# Editing a nanobody against Wag31

A lone arginine stands out in this site on the mycobacterial cell wall synthesis protein Wag31, among leucines, aspartates and a histidine-bearing loop. The binder is a nanobody with three binding loops, CDR1 to CDR3, and each chain is numbered sequentially. All structures and binding effects here are model predictions, and experiments might show otherwise.

Target sequence: MSAMSRVLTAEDVRNAEFSKPPIGKRGYDKKSVDDFLQLVARRLDGLGHLSADDVRNIGFPKPPMFQRGYDEDEVDALLDAVVATLEL

Starting nanobody: DVQLVESGGGLVQPGGSLRLSCAASGRNFRLQAFGWFRQAPGKAREFVVAIRFSGRTVDAVSLEGRFTISRDNAKNTVYLQINSLRPEDTAVYYCASPEEYDIDDGRRESEYDYWGQGTLVTVSS

Computed backbone of the complex, before any changes:
């Protein structure tokens, strides 16, 4: 009974942590990601109307100058898992 | 922490059209849902129309599609297009937004936490 038998929960999303992006990359703006993950968590609790397509189409700006955001690959991986969960 | 400012109200003739604006600030506008409500003199405030961040809308059935909401994410502005104006459309029009970013039903005032000051539309009789 592996991780594949388990759906992603709102708690998983609320507790998600992301690394800094690799050297030379600025990543995704932290506030923008954090705000969107609130909508995701709400939807995984069965509220709101966020769809898998909404998650697929979301884009995040770069962080403010002289700040490093969240690693893009890690955020994208979480959102891919959210899409998979919403499509079950 | 959302600030909402309505504008565009005024005196109009029956059968005319008007576009109201709601300027929003203080949060990530792109993710916000918005609703328009109106309050005629001596009446309870009533739902007009709402829009989710995705662009999907919810209308009041009784208004026969004469009210169209739209959003311009580049300008942080929500619009209400009012067509075929009637004297009974005379009211103060309010823009509103939920704390939770999204709406469930969208028609209930209780879903909305932030409210503008309103803009008056008067349709001559």
């Amino acid at each position: 009974m592996s991780a594949m038998s388990r759906v992603l929960t709102a708690e998983d999303v609320r507790n998600a942590e992301f690394s800094k992006p690799p050297i030379g990359k600025r990543g995704y703006d932290k506030k923008s990601v954090d705000d969107f993950l609130q909508l995701v968590a709400r939807r995984l609790d069965g509220l709101g109307h966020l769809s898998a397509d909404d998650v697929r189409n979301i884009g995040f700006p770069k962080p403010p100058m002289f700040q490093r955001g969240y690693d893009e690959d890690e955020v994208d991986a979480l959102l891919d898992a959210v899409v998979a969960t919403l499509e079950l | 922490d959302v600030q909402l400012v309505e504008s565009g109200g005024g005196l109009v003739q029956p059968g005319g059209s008007l576009r109201l604006s709601c300027a929003a600030s203080g949060r990530n506008f792109r993710l916000q849902a918005f609703g328009w409500f109106r309050q005629a003199p001596g009446k309870a405030r009533e739902f007009v129309v709402a829009i989710r961040f995705s662009g999907r809308t919810v209308d009041a059935v009784s208004l026969e599609g004469r009210f169209t909401i739209s959003r311009d994410n580049a300008k942080n502005t929500v619009y209400l297009q009012i067509n075929s104006l009637r004297p009974e459309d005379t009211a103060v029009y309010y823009c509103a937004s939920p704390e939770e970013y999204d709406i469930d039903d969208g028609r209930r005032e209780s879903e909305y936490d932030y409210w503008g000051q309103g803009t008056l539309v008067t349709v001559s009789s």

## S to N at position 54, I to L at position 103

The starting nanobody has no reliable pose, so neither S54 in CDR2 nor I103 in CDR3 has contacts to assign. Introduced together, these edits greatly improve the predicted affinity, giving the best design so far.

The binder's N54 packs and hydrogen-bonds against the target's D54, while L103 only grazes the target's G48 and H49. Asparagine's longer reach may help, though neither edit is tested alone.

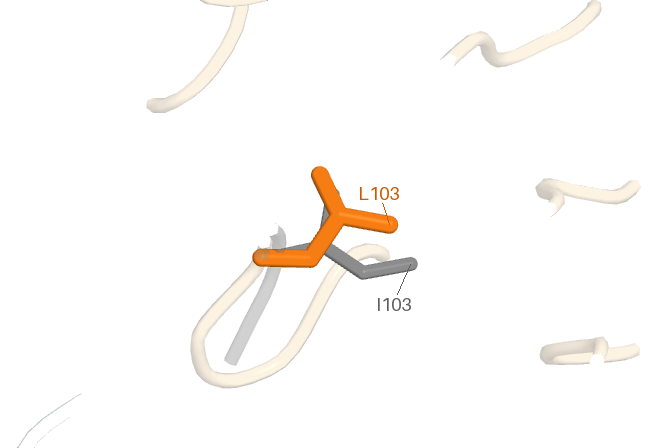
I to L at position 103, with no target residue near enough to draw; close-ups show old side chains gray, new ones orange and target residues blue. In every panel, a dashed line is a polar contact in that particular model; the text counts only contacts that most of the models share.

## S to E at position 110, D to A at position 113

Neither CDR3 residue touches the target steadily. Edited this way, the binder is expected to bind more strongly, and both edits carry forward. E110 and A113 make no lasting contact either, so the interface leaves the gain unexplained.

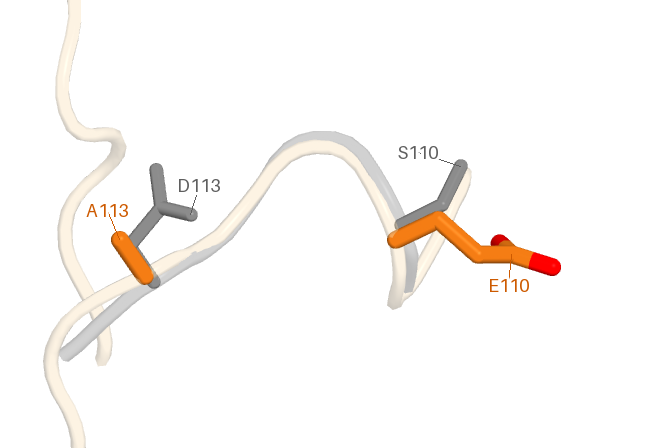
S to E at position 110 and D to A at position 113, with no target residue near enough to draw.

## E to Y at position 100, E to D at position 111

In CDR3, E100 lies against the target's R42 and forms a salt bridge with it, while E111 has no steady partner. The pair is predicted to be detrimental to binding and is dropped.

Y100 still meets R42, without the salt bridge, and D111 remains unengaged. The binder's D102 gains a hydrogen bond to the target's L50 backbone, but its Y101 and D104 stop packing against Q38 and L47, respectively. These wider shifts may contribute to the loss.

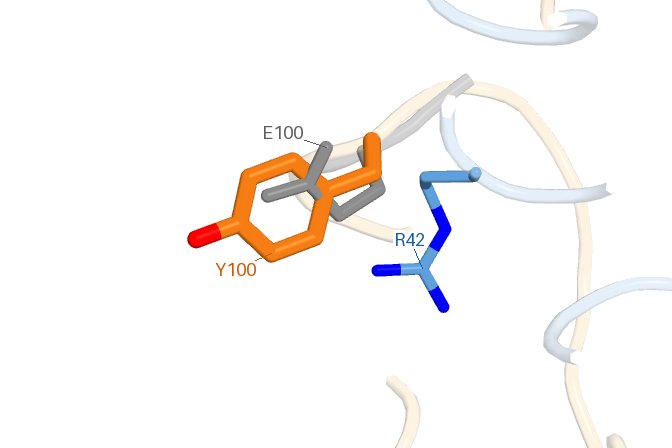
E to Y at position 100, beside the target's R42.

## R to P at position 30, R to K at position 52

R30 in CDR1 hydrogen-bonds to the target's G59 backbone. R52 in CDR2 rests on the target's H49 and bonds to its backbone. The edited sequence binds far more loosely in the model and is discarded.

No dependable pose remains. Proline may distort CDR1, and lysine keeps arginine's charge but lacks its flat, multi-donor tip.

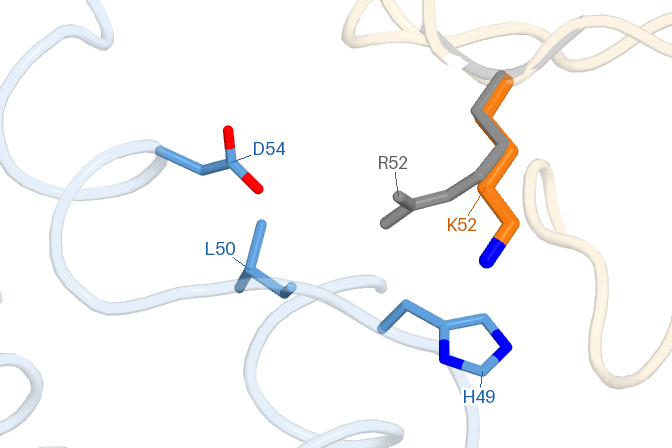
R to K at position 52, laid onto the earlier pose near the target's H49, L50 and D54.

## N to L at position 54, D to L at position 104

The binder's N54 hydrogen-bonds to the target's D54. D104 in CDR3 forms a salt bridge with R42, packs against L47, bonds to the G48 backbone and uses its own backbone to bond to H49. These edits sharply compromise the predicted affinity and are not kept.

The pose becomes uncertain, plausibly because leucine side chains offer neither charge nor hydrogen bonds.

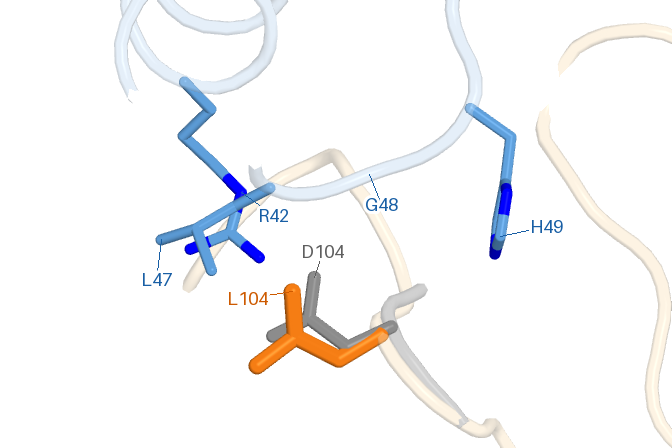
D to L at position 104, laid onto the earlier pose near the target's R42, L47, G48 and H49.

## R to H at position 30, D to L at position 104

Here the edits replace the binder's link to the G59 backbone and, again, its D104 bridge to R42. The binder is expected to bind much less strongly, so both are set aside.

Again no reliable pose emerges. Leucine at 104 is common to both losses, which suggests that the acid matters, although the accompanying edits could also do harm.

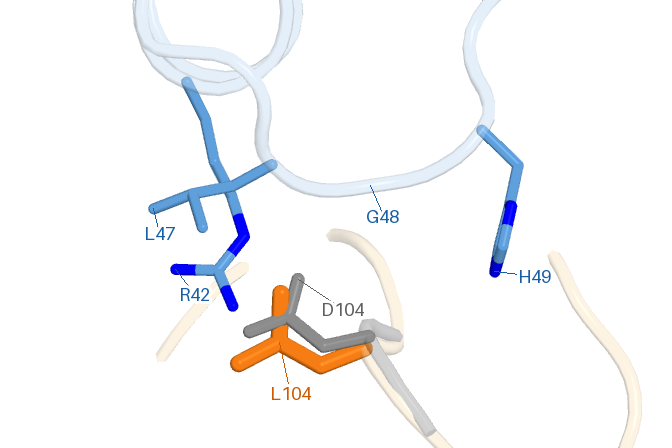
D to L at position 104, near the target's R42, L47, G48 and H49.

## R to G at position 52, F to L at position 53

R52 holds the target's H49, and neighboring F53 nestles against the target's L39, L50 and D54. The pair is predicted to be highly detrimental and goes no further.

The model cannot place this binder confidently. Glycine removes a side chain and leucine shrinks another, probably leaving this largely nonpolar patch poorly covered.

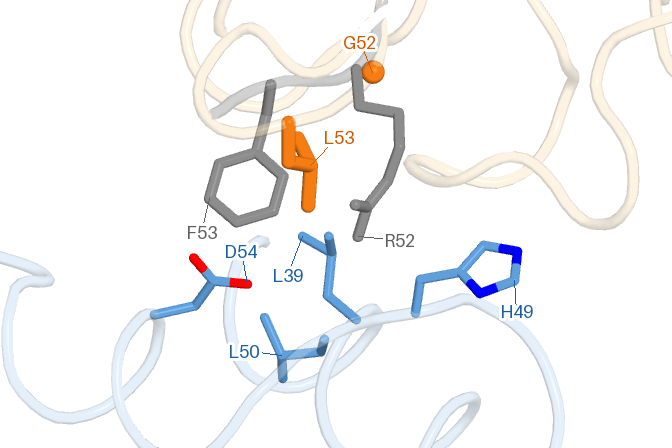
R to G at position 52 and F to L at position 53, laid onto the earlier pose near the target's L39, H49, L50 and D54.

## Q to E at position 32, E to D at position 99, E to Y at position 100

The binder's Q32 in CDR1 and E99 in CDR3 have no steady contacts, while E100 bridges to R42. This sequence binds more tightly in the model and becomes the best design so far.

E32 and D99 stay unengaged, and Y100 packs against R42. The binder's Y101 gains a backbone hydrogen bond to R42 and D102 bonds to the L50 backbone, although L31 loses touch with L39. Tyrosine at 100 earlier accompanied a loss, so its value seems to depend on the other edits.

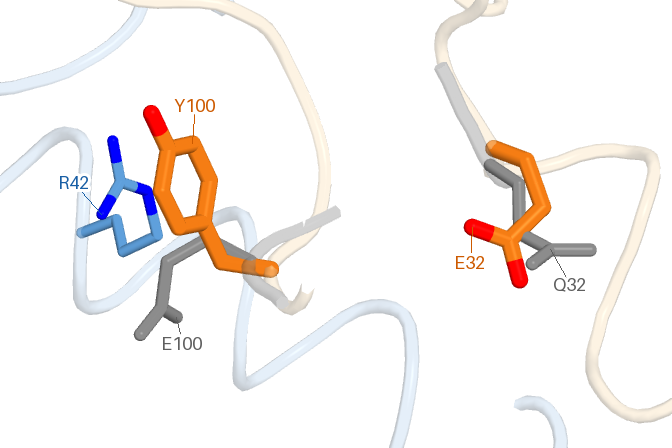
E to Y at position 100 and Q to E at position 32, with the target's R42.

## Y to W at position 101, L to I at position 103, D to E at position 104

The binder's Y101 lies across D35, Q38 and L39, hydrogen-bonding to D35 and, through its backbone, to R42. L103 grazes G48 and H49, and D104 ties R42 to the target's loop. Predicted affinity falls, and the edits are dropped.

I103 and E104 reproduce the old contacts. W101 still packs against D35 and L39 but trades both hydrogen bonds for one to Q38, and the binder's D102 loses its L50 bond. Tyrosine's hydroxyl may suit the acidic D35 better.

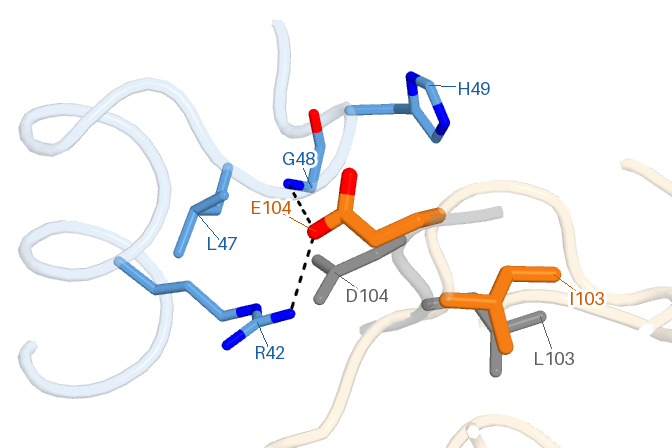
D to E at position 104 and L to I at position 103, near the target's R42, L47, G48 and H49.

## V to T at position 58, Y to E at position 100, L to I at position 103

V58 in CDR2 has no steady contact, Y100 leans on R42, and L103 brushes the target's loop. So edited, the binder is expected to bind much less strongly and is not kept.

T58 and I103 contact the target as little as before. E100 restores the salt bridge, yet the binder's Y101 loses its Q38 packing and R42 bond, and D102 leaves L39. An added charge pair apparently need not outweigh disturbance nearby.

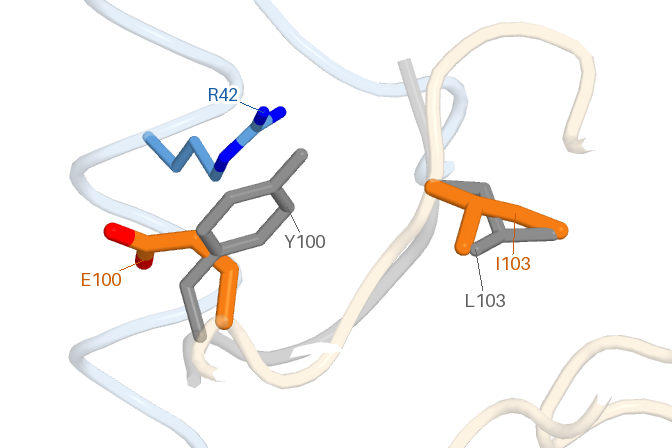
Y to E at position 100 and L to I at position 103, with the target's R42.

## R to I at position 52, F to M at position 53, Y to L at position 100

R52 packs against H49, F53 against the target's L39, L50 and D54, and Y100 against R42. The trio is predicted to be very detrimental and is discarded.

I52 keeps H49, but M53 shifts to F36 and L100 hardly reaches R42. The binder's R56 gains a bond to the H49 backbone and a salt bridge with the target's D54. Meanwhile its N28 releases D35, and Y101 loses Q38 and R42. Losing two aromatic rings probably loosens the fit.

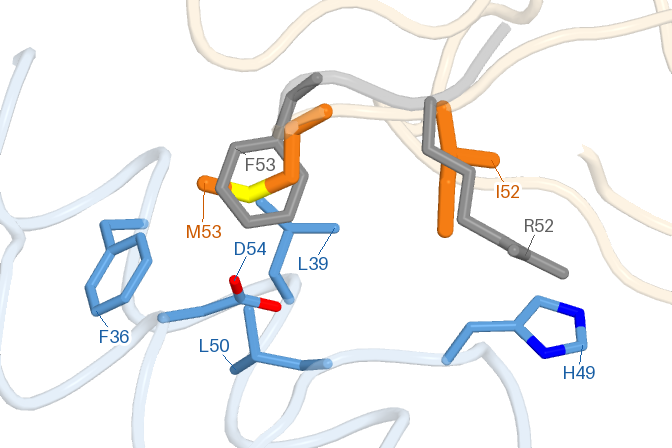
R to I at position 52 and F to M at position 53, near the target's F36, L39, H49, L50 and D54.

## L to P at position 31, D to G at position 102

L31 in CDR1 rests on the target's D35 and F36. D102 in CDR3 touches L39 and hydrogen-bonds to the H49 and L50 backbone. The new sequence binds far more loosely in the model and is set aside.

No clear pose survives. Proline restricts a loop, while glycine loosens one and removes the carboxylate, so either could be responsible.

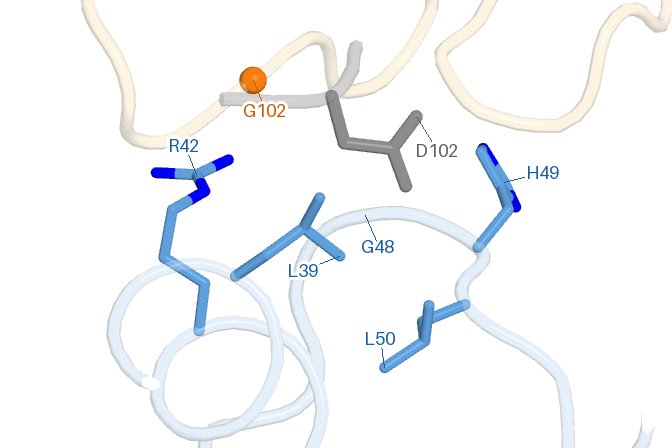
D to G at position 102, laid onto the earlier pose near the target's L39, R42, G48, H49 and L50.

## L to V at position 31, R to L at position 52, F to Y at position 53

These binder residues cover D35 and F36, H49, and the patch around L39 and L50, respectively. Predicted affinity drops steeply, and nothing carries forward.

The pose is unresolved. Valine may be too short, leucine lacks arginine's reach, and tyrosine may push a hydroxyl into nonpolar surroundings.

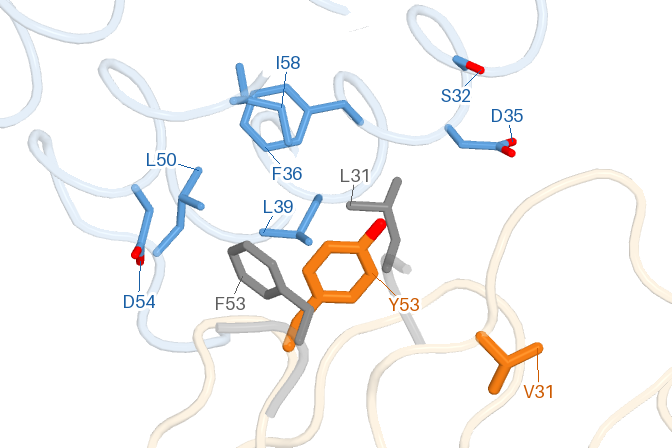
F to Y at position 53 and L to V at position 31, laid onto the earlier pose near target residues including D35, F36, L39 and L50.

## L to Y at position 31, D to Y at position 102

L31 meets the target's helix, and D102 grips its loop backbone. With both edits, the binder is expected to bind much less strongly, and they are dropped.

There is no trustworthy pose. With smaller replacements also faring poorly, these positions may need a close match in shape and chemistry.

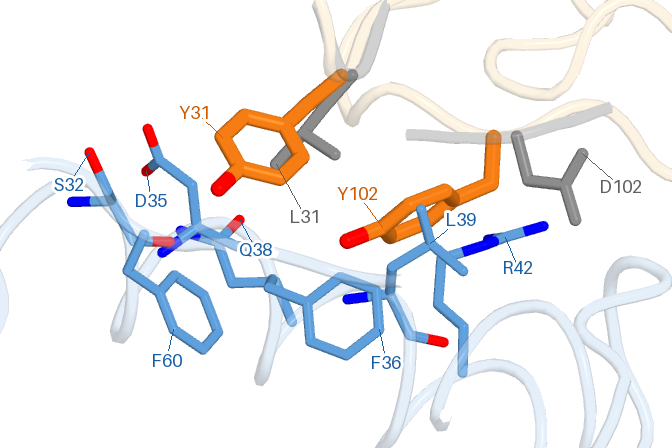
D to Y at position 102 and L to Y at position 31, laid onto the earlier pose near target residues including D35, F36, L39 and R42.

## N to H at position 54, D to W at position 102

The binder's N54 packs and bonds against the target's D54, while D102 contacts L39, H49 and L50. The pair is predicted to be strongly detrimental and is not kept.

No settled pose appears. Like glycine and tyrosine, tryptophan probably cannot replace aspartate's bonds to the backbone, though histidine may contribute to the loss.

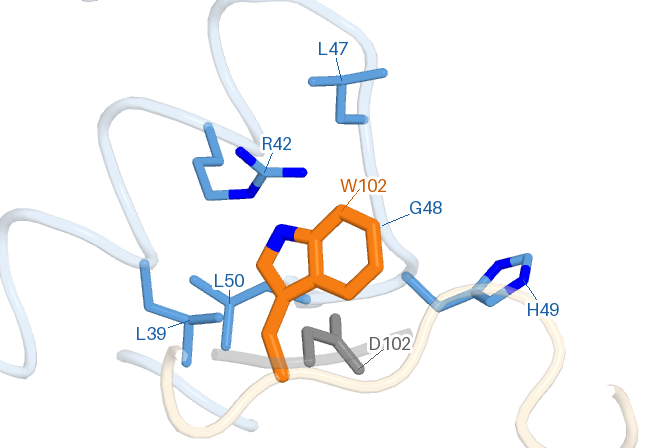
D to W at position 102, near target residues including L39, R42, H49 and L50.

## R to Y at position 52, Y to P at position 100

R52 lies against the target's H49 and Y100 against its R42. This sequence binds far more loosely in the model and is discarded.

The binder adopts a different pose, with Y52 on the target's P61 and P100 on its N57. Proline may reshape CDR3 enough to upset the original fit.

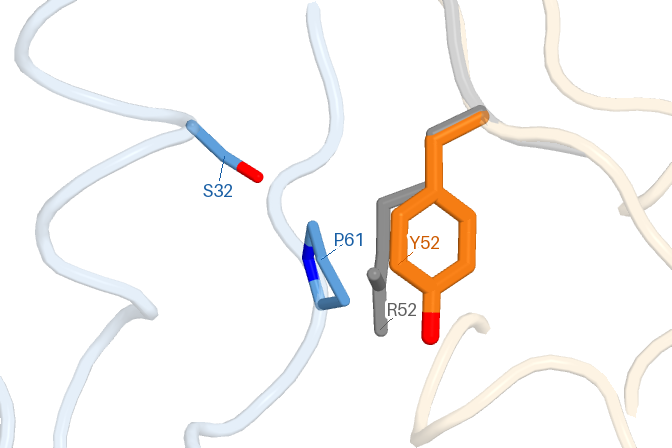
R to Y at position 52, with the old binder laid onto the new pose near the target's S32 and P61.

## What Wag31 wants from a binder

The best design overall has a confidently modelled interface and far better predicted binding than the start. It carries the edits to E32, N54, D99, Y100, L103, E110 and A113.

Final nanobody: DVQLVESGGGLVQPGGSLRLSCAASGRNFRLEAFGWFRQAPGKAREFVVAIRFNGRTVDAVSLEGRFTISRDNAKNTVYLQINSLRPEDTAVYYCASPDYYDLDDGRREEEYAYWGQGTLVTVSS

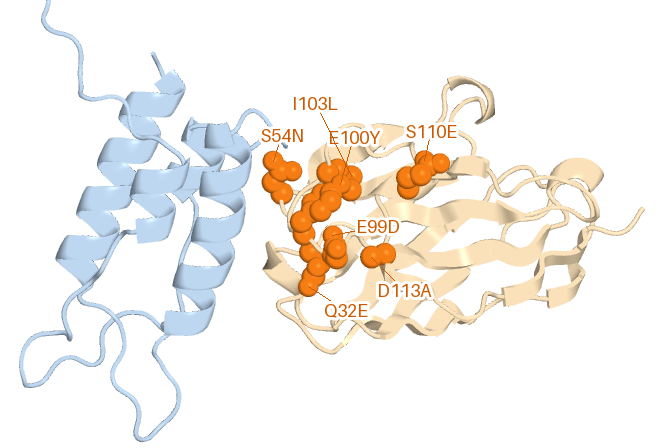
The final complex, with the target pale blue, the binder pale orange and side chains that differ from the start as orange spheres.

In CDR3, the predictions favor aspartate at 102 for the target's H49 and L50 backbone, and an acid at 104 for R42. They favor tyrosine at 101 across D35, Q38 and L39 and, in this final sequence, tyrosine at 100 against R42.

In CDR2, they favor arginine at 52 against H49, phenylalanine at 53 on L39 and L50, and asparagine at 54 for the target's D54. In CDR1, leucine at 31 covers D35 and F36, while N28 hydrogen-bonds to D35.

The predictions argue against removing the acids at 102 and 104, replacing R52 or F53, resizing L31, or putting proline at 30, 31 or 100. Because the edits always come in groups, each single-position preference remains an inference.